User: I have a nanobody design against acyl carrier protein from Halobacillus. How does it sit?

Target: MADVFDFDQFKSKKEMKKVTKENIVYEIFLSTVTYVQRHSVVYYDNPLEYITTDTSLYDLFKGDHTSFFTAFEELIQYWNIDIDLKETLPADQEFDRFSTIGDVCMFIERRVDGSNA

Starting nanobody: QVQLQESGGGLVQAGGSLRLSCAASERTIGTYAMGWFRQAPGREREFLAQIRPFSGNAYYAESVKDRTTISRDNAKNTVYLEMNNLNADDTGIYFCAAYRGYISSSGRTPDYWGQGTQVTVSS

Predicted structure:
């Protein structure tokens, strides 16, 4: 595990109360939750009450690889990340590659330019 | 496609305040960073403020940060600019703008612009 930024602060509601809003990590976490919730089968009106970095993507999508692929594509477009989606999310391996919300957050963090962010 | 329409401009007395609104098309601005700029006659557009979509963090030009507030209401698909203690140098056309995708605090050229609304500060 790397980091310039530590996503462990999103593992619980108690830790979330400590997060500074000016940290790019907060934008990464909130954007990830937002795009995931737009497409997931499991939906919460108050997602920060239930979704943490340990939350299972497979559980949120009920195993729907296509909906996760769409959510992921929209999320990386927001972050201006230029990758080969089929190489990054091989068919039938999407939830093996990304098990949790936190795994997606770390993927984004490693690819955004942290200088001046 | 994002269409932006400013309102709330007009004649304001020196020392007064303005509150501008920017309504976006129904295709939601919930995932766009939004900004406000202004342009005096014969000058380049000047950045005033921007606000991020998810965190709501706001960033301001140093020259106006003490008297300026940007805010957003995603339910109304609207962004606001409040500016207090106006003077003649605040006269100009005020533009709402939107950024597709992430932007840093140093910003960049917006992707979409409103038509602008005239603000004139009288003595």
């Amino acid at each position: 595990m790397a980091d310039v930024f530590d996503f462990d602060q999103f593992k619980s509601k108690k830790e979330m109360k400590k997060v500074t809003k000016e940290n790019i990590v907060y934008e990464i976490f909130l954007s990830t939750v937002t795009y995931v919730q737009r497409h997931s089968v499991v939906y919460y009106d108050n997602p920060l009450e239930y979704i943490t970095t340990d939350t299972s993507l497979y559980d949120l999508f009920k195993g729907d690889h296509t909906s996760f692929f769409t959510a992921f594509e929209e999320l990386i477009q927001y972050w201006n990340i230029d990758i080969d989606l089929k190489e990054t999310l091989p068919a039938d391996q999407e939830f093996d590659r990304f098990s949790t919300i936190g795994d997606v957050c770390m993927f984004i963090e490693r690819r955004v330019d942290g200088s001046n962010a | 496609q994002v269409q932006l329409q400013e309102s709330g401009g007009g004649l304001v007395q020196a020392g007064g305040s303005l509150r501008l609104s920017c309504a976006a098309s129904e295709r939601t601005i919930g995932t766009y960073a939004m900004g406000w700029f202004r342009q005096a006659p014969g000058r380049e557009r000047e950045f005033l403020a921007q606000i991020r979509p998810f965190s709501g963090n706001a960033y301001y030009a140093e020259s106006v940060k003490d008297r300026t507030t940007i805010s957003r209401d995603n339910a109304k698909n609207t962004v606001y600019l409040e500016m207090n203690n106006l003077n003649a140098d605040d006269t100009g056309i005020y533009f709402c703008a939107a950024y597709r995708g992430y932007i840093s605090s140093s910003g960049r050229t917006p992707d979409y612009w409103g038509q602008g609304t005239q603000v004139t500060v009288s003595s």

Expert: It lies against a mostly helical surface. With both chains numbered sequentially, not by an antibody scheme, the binder's F54 in CDR2 packs against the target's E27, L30, S31, T34, Y35 and Y78. Beside it, S55 hydrogen-bonds to the target's E27, and P53 rests on Y78. T31 in CDR1 touches the target's Y35. Y102 in CDR3 lies against the target's I24, Y78 and W79, with backbone hydrogen bonds to Y78 and N80. All structures and binding outcomes here are computed predictions, not measurements.

User: What do F54V, G101N and Y102A do to the binder?

Expert: This design is expected to be a much weaker binder. No reliable pose emerges. Losing two aromatic rings probably strips away much of the packing, though the three substitutions cannot be judged separately.

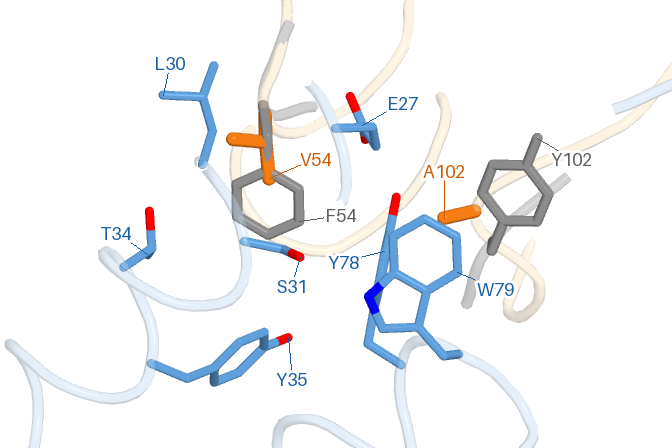
F54V and Y102A on the earlier pose near E27, Y78 and W79, with old side chains gray, new ones orange and target residues blue. The close-ups each come from a single predicted structure, whose polar contacts are dashed; the discussion ignores those that don't recur across predictions.

User: And T31W, with S104L and S105L in CDR3?

Expert: It is far inferior by the score, and its placement is uncertain. Tryptophan may be too bulky where threonine meets the target's Y35, while the leucines add grease at positions with no lasting contact.

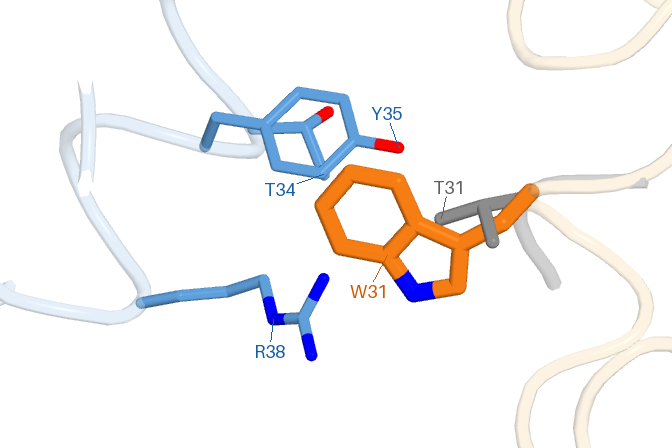
T31W on the earlier pose, beside the target's T34, Y35 and R38.

User: What about P53L alone?

Expert: Expect a much weaker binder. Proline fits against the target's Y78, but leucine yields no dependable complex. It may crowd that spot or alter the CDR2 turn.

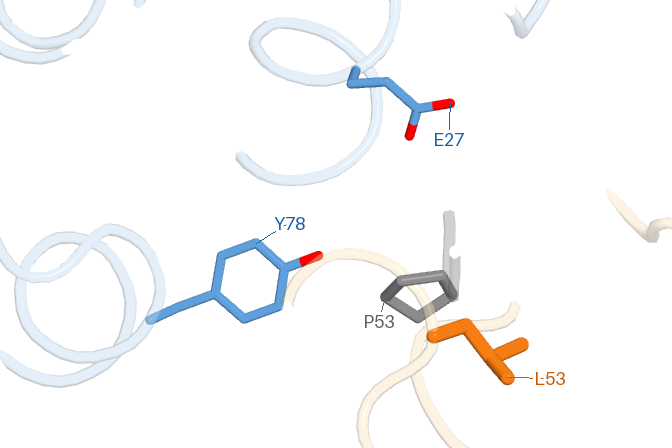
P53L with the target's E27 and Y78.

User: How do R52K and F54H fare in CDR2?

Expert: By the score, they are far inferior. The model cannot place this binder with confidence. R52 only grazes the target's E27, so I suspect the smaller, more polar ring at 54, but neither substitution is isolated.

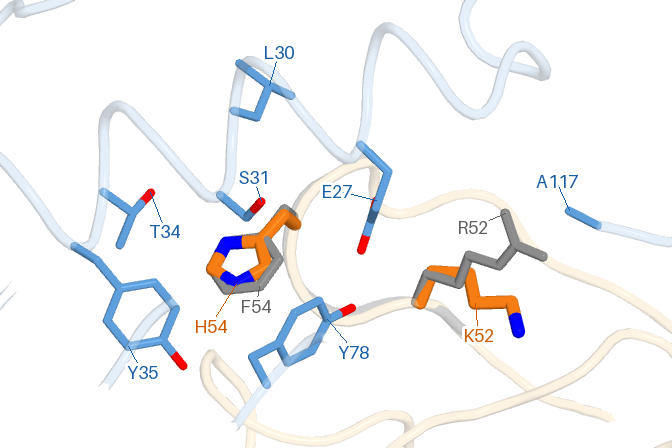
R52K and F54H on the earlier pose, near the target's E27, L30 and Y78.

User: What happens with Y59Q, also in CDR2?

Expert: It is expected to be a stronger binder and becomes the parent sequence. Neither residue holds a steady contact here. The pose shifts and the binder's S55 gains packing against the target's E27, so the benefit may be indirect.

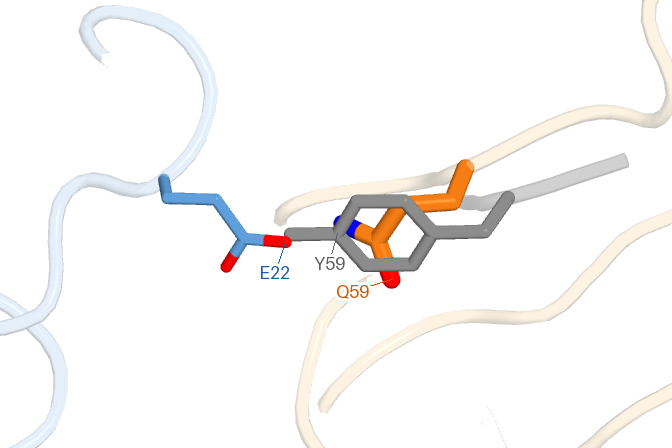
Y59Q with the target's E22.

User: And S55H on that parent?

Expert: The design is inferior by the score. Serine packs against the target's Y26 and E27 and bonds to E27 through both backbone and side chain. Histidine merely brushes Y26 and L30 in a shifted pose, suggesting that the small hydroxyl suits this carboxylate better.

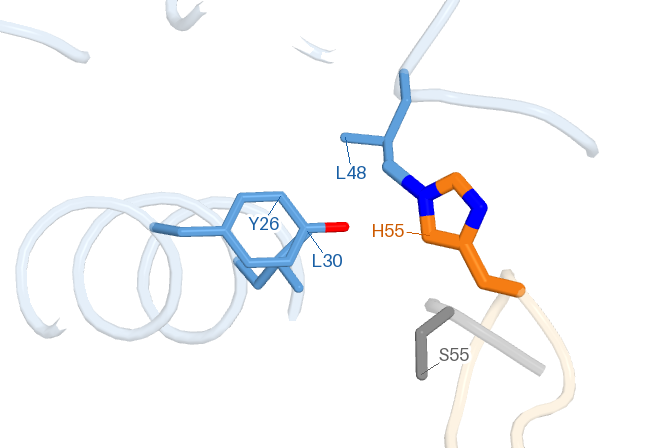
S55H near the target's Y26, L30 and L48, with the old binder laid onto the new pose.

User: What about R52L with F54L?

Expert: The pair is superior by the score, and both enter the parent sequence. R52 rests only on the target's E27, whereas leucine also reaches N23 and I24, a plausible hydrophobic gain. L54 covers less than phenylalanine, keeping L30, S31 and Y78, but its backbone bonds to E27. As the pose shifts, the binder's G101 takes over Y102's backbone bond to the target's Y78, Q59 meets the target's T20, and Y102 reaches V112.

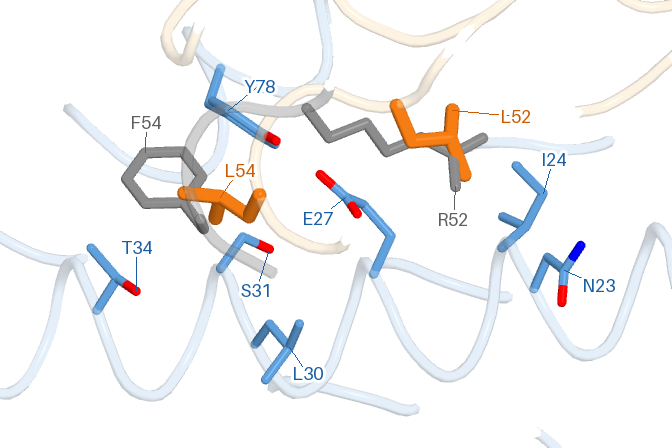
R52L and F54L among the target's N23, I24, E27, L30 and Y78.

User: How does P53G, L54F and N57A compare?

Expert: A weaker binder is expected, so the parent stays. G53 trades packing on the target's Y78 for a backbone bond to E27, and F54 adds packing on E27 and T34. A57 still touches the target's N23, but has no amide for hydrogen bonding. These contacts do not clearly explain the decline.

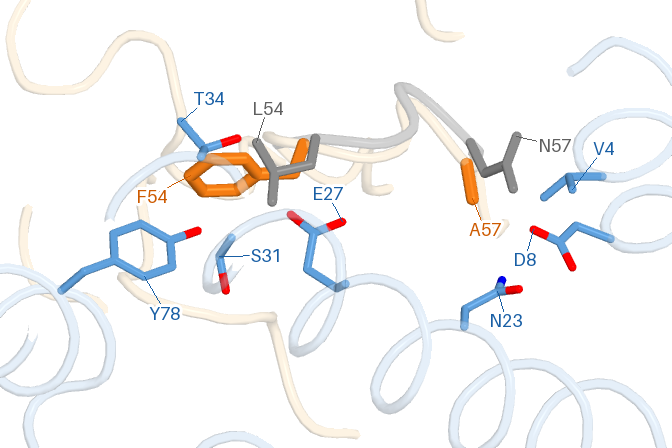
L54F and N57A with the target's N23, E27 and Y78, the old binder laid onto the new pose.

User: What does P53L do in the current parent?

Expert: It is far inferior by the score here too. Replacing the proline against the target's Y78 again leaves no trustworthy pose, so leucine seems to fit poorly in either background.

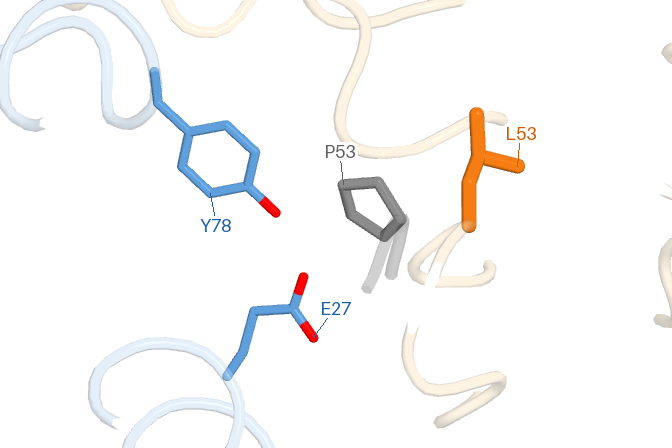
P53L on the earlier pose, beside the target's E27 and Y78.

User: And T31N with L54F?

Expert: This is expected to be a much weaker binder. T31 only skims the target's Y78, and asparagine skims Y78 and R38. F54 spreads onto E27, T34 and Y35, but the binder's L52 loses the target's I24 and Q59 loses T20. The shift may cost more than the ring gains.

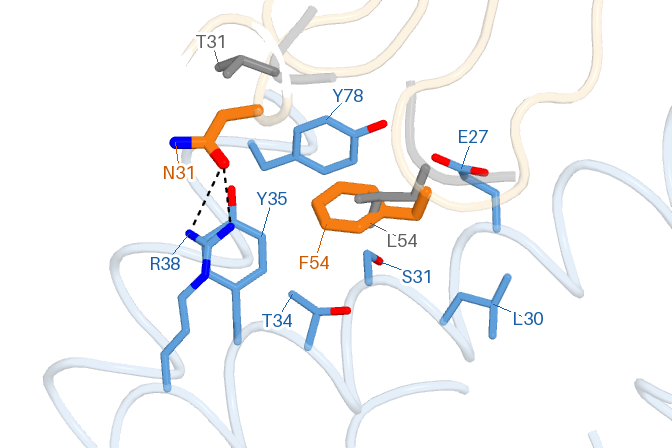
T31N and L54F near the target's T34, Y35, R38 and Y78.

User: What if L54F comes with G101S?

Expert: The score rates it inferior. Phenylalanine again broadens its packing. S101 rests on the target's Y78 and bonds to N80, while the backbone bond to Y78 passes back to the binder's Y102. Contacts with the target's T20, I24 and V112 drop away, which may explain the loss.

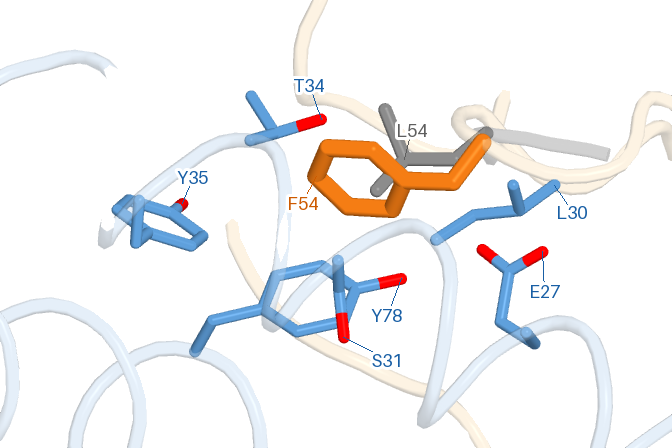
L54F against the target's L30, T34, Y35 and Y78.

User: And T31N by itself?

Expert: It is expected to be a far weaker binder, so it could account for its pairing with L54F too. Both threonine and asparagine hardly reach the target's Y78. The binder's P53 loses Y78 and L54 gains E27, but these small changes leave so large a drop unexplained.

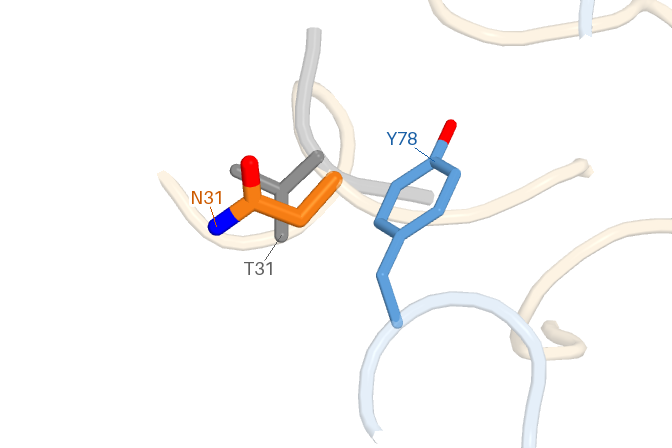
T31N beside the target's Y78.

User: What do L52G, L54I and A58T do in CDR2?

Expert: Together they are far inferior by the score. Glycine gives up leucine's packing on the target's N23, I24 and E27. I54 adds T34 but loses the backbone bond to E27, and T58 loses alanine's faint touch on N23. The binder's N57 and Q59 also let go, so this side of CDR2 appears to lose its support.

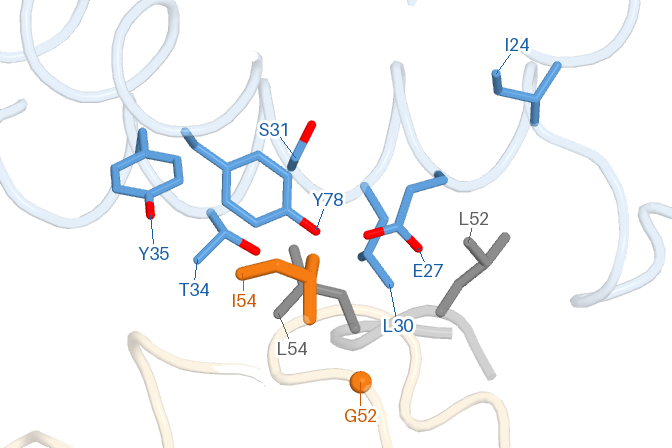
L52G and L54I near the target's I24, E27, L30 and Y78.

User: How about L54P, Q59L and Y102M?

Expert: That design is expected to be a weaker binder. It docks differently. Proline lacks the backbone NH to donate to the target's E27 and lies against L30 and L48. L59 loses glutamine's bond to the target's T20 backbone. M102 leaves I24, W79 and V112 for the patch that L54 occupies in the parent.

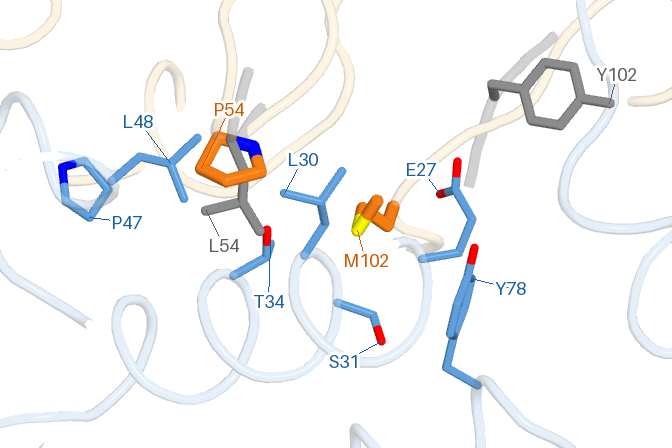
L54P and Y102M near the target's L30, L48 and Y78, with the old binder laid onto the new pose.

User: And T31A with R100S in CDR3?

Expert: By the score, it is far inferior. Alanine, like threonine, only grazes the target's Y78. Serine loses arginine's light contact with Q77, Y78 and N80, and the binder's G101 loses its backbone bond to Y78. CDR3 may be loosened, although position 31 could contribute too.

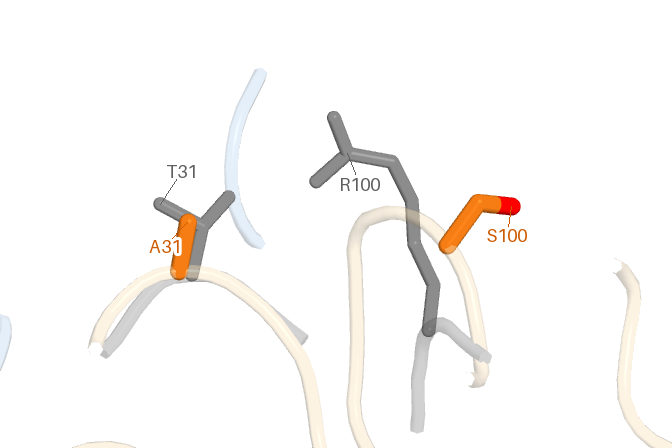
T31A and R100S, with the old binder laid onto the new pose and no target residue near enough to draw.

User: What about S55G, N57D and G101A?

Expert: Expect a far weaker binder. In a different pose, G55 loses both bonds to the target's E27, D57 leaves N23, and A101 packs on Y78 without glycine's backbone bond. Removing a hydroxyl and adding negative charge near E27 is plausibly unfavorable.

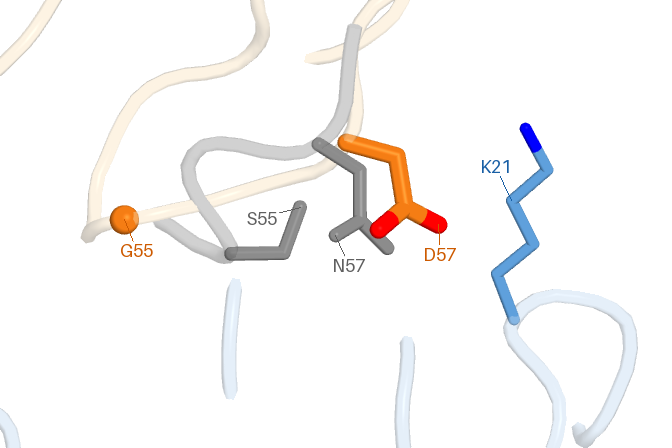
S55G and N57D with the target's K21, the old binder laid onto the new pose.

User: And P53G, L54F and Y99G?

Expert: This design is superior by the score and becomes the parent sequence. G53 gives up packing on the target's Y78 and joins F54 in bonding to E27 through the backbone, while the ring adds E27 and T34. Position 99 in CDR3 has no steady contact either way. Yet the binder's T31 and Y32 now engage the target's Y78, and R100 bonds to the Q77 backbone, though L52 loses I24 and G101 its bond to the Y78 backbone.

Glycine at 99 may let the loops settle. However, the earlier P53G and L54F design carries N57A, so keeping N57 could matter as well.

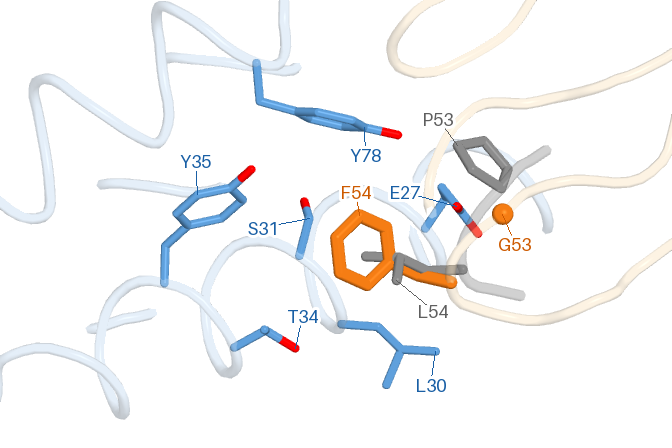
P53G and L54F with the target's E27, L30, T34 and Y78.

User: Which design is best overall, and what does this target want?

Expert: That last design, carrying R52L, P53G, Y59Q and Y99G, with F54 restored. It has a confidently modelled interface and is expected to be a much stronger binder than the start.

Final nanobody: QVQLQESGGGLVQAGGSLRLSCAASERTIGTYAMGWFRQAPGREREFLAQILGFSGNAQYAESVKDRTTISRDNAKNTVYLEMNNLNADDTGIYFCAAGRGYISSSGRTPDYWGQGTQVTVSS

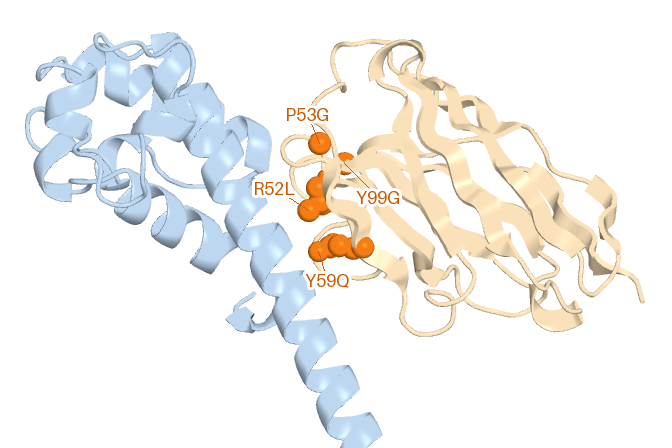
The final complex, with the target pale blue, the binder pale orange and side chains that differ from the start as orange spheres.

The predictions favor a CDR2 that surrounds the target's E27 with hydrogen bonds, from the backbone at 53 to 55 and a small hydroxyl at 55. They favor leucine at 52 and phenylalanine or leucine at 54, over the target's L30, S31 and Y78. Neutral amides at 57 and 59 suit the target's N23 and T20 backbone.

In the other loops, the binder's T31, Y32, R100 and G101 gather around the target's Y78, Y102 covers I24 and V112, and R108 holds W79.

The clearest things to avoid are leucine at 53, histidine at 55 and asparagine at 31. Designs that strip the side chains at 52, 55, 100 or 102, or enlarge G101, also fare worse in the predictions, though only as combined substitutions.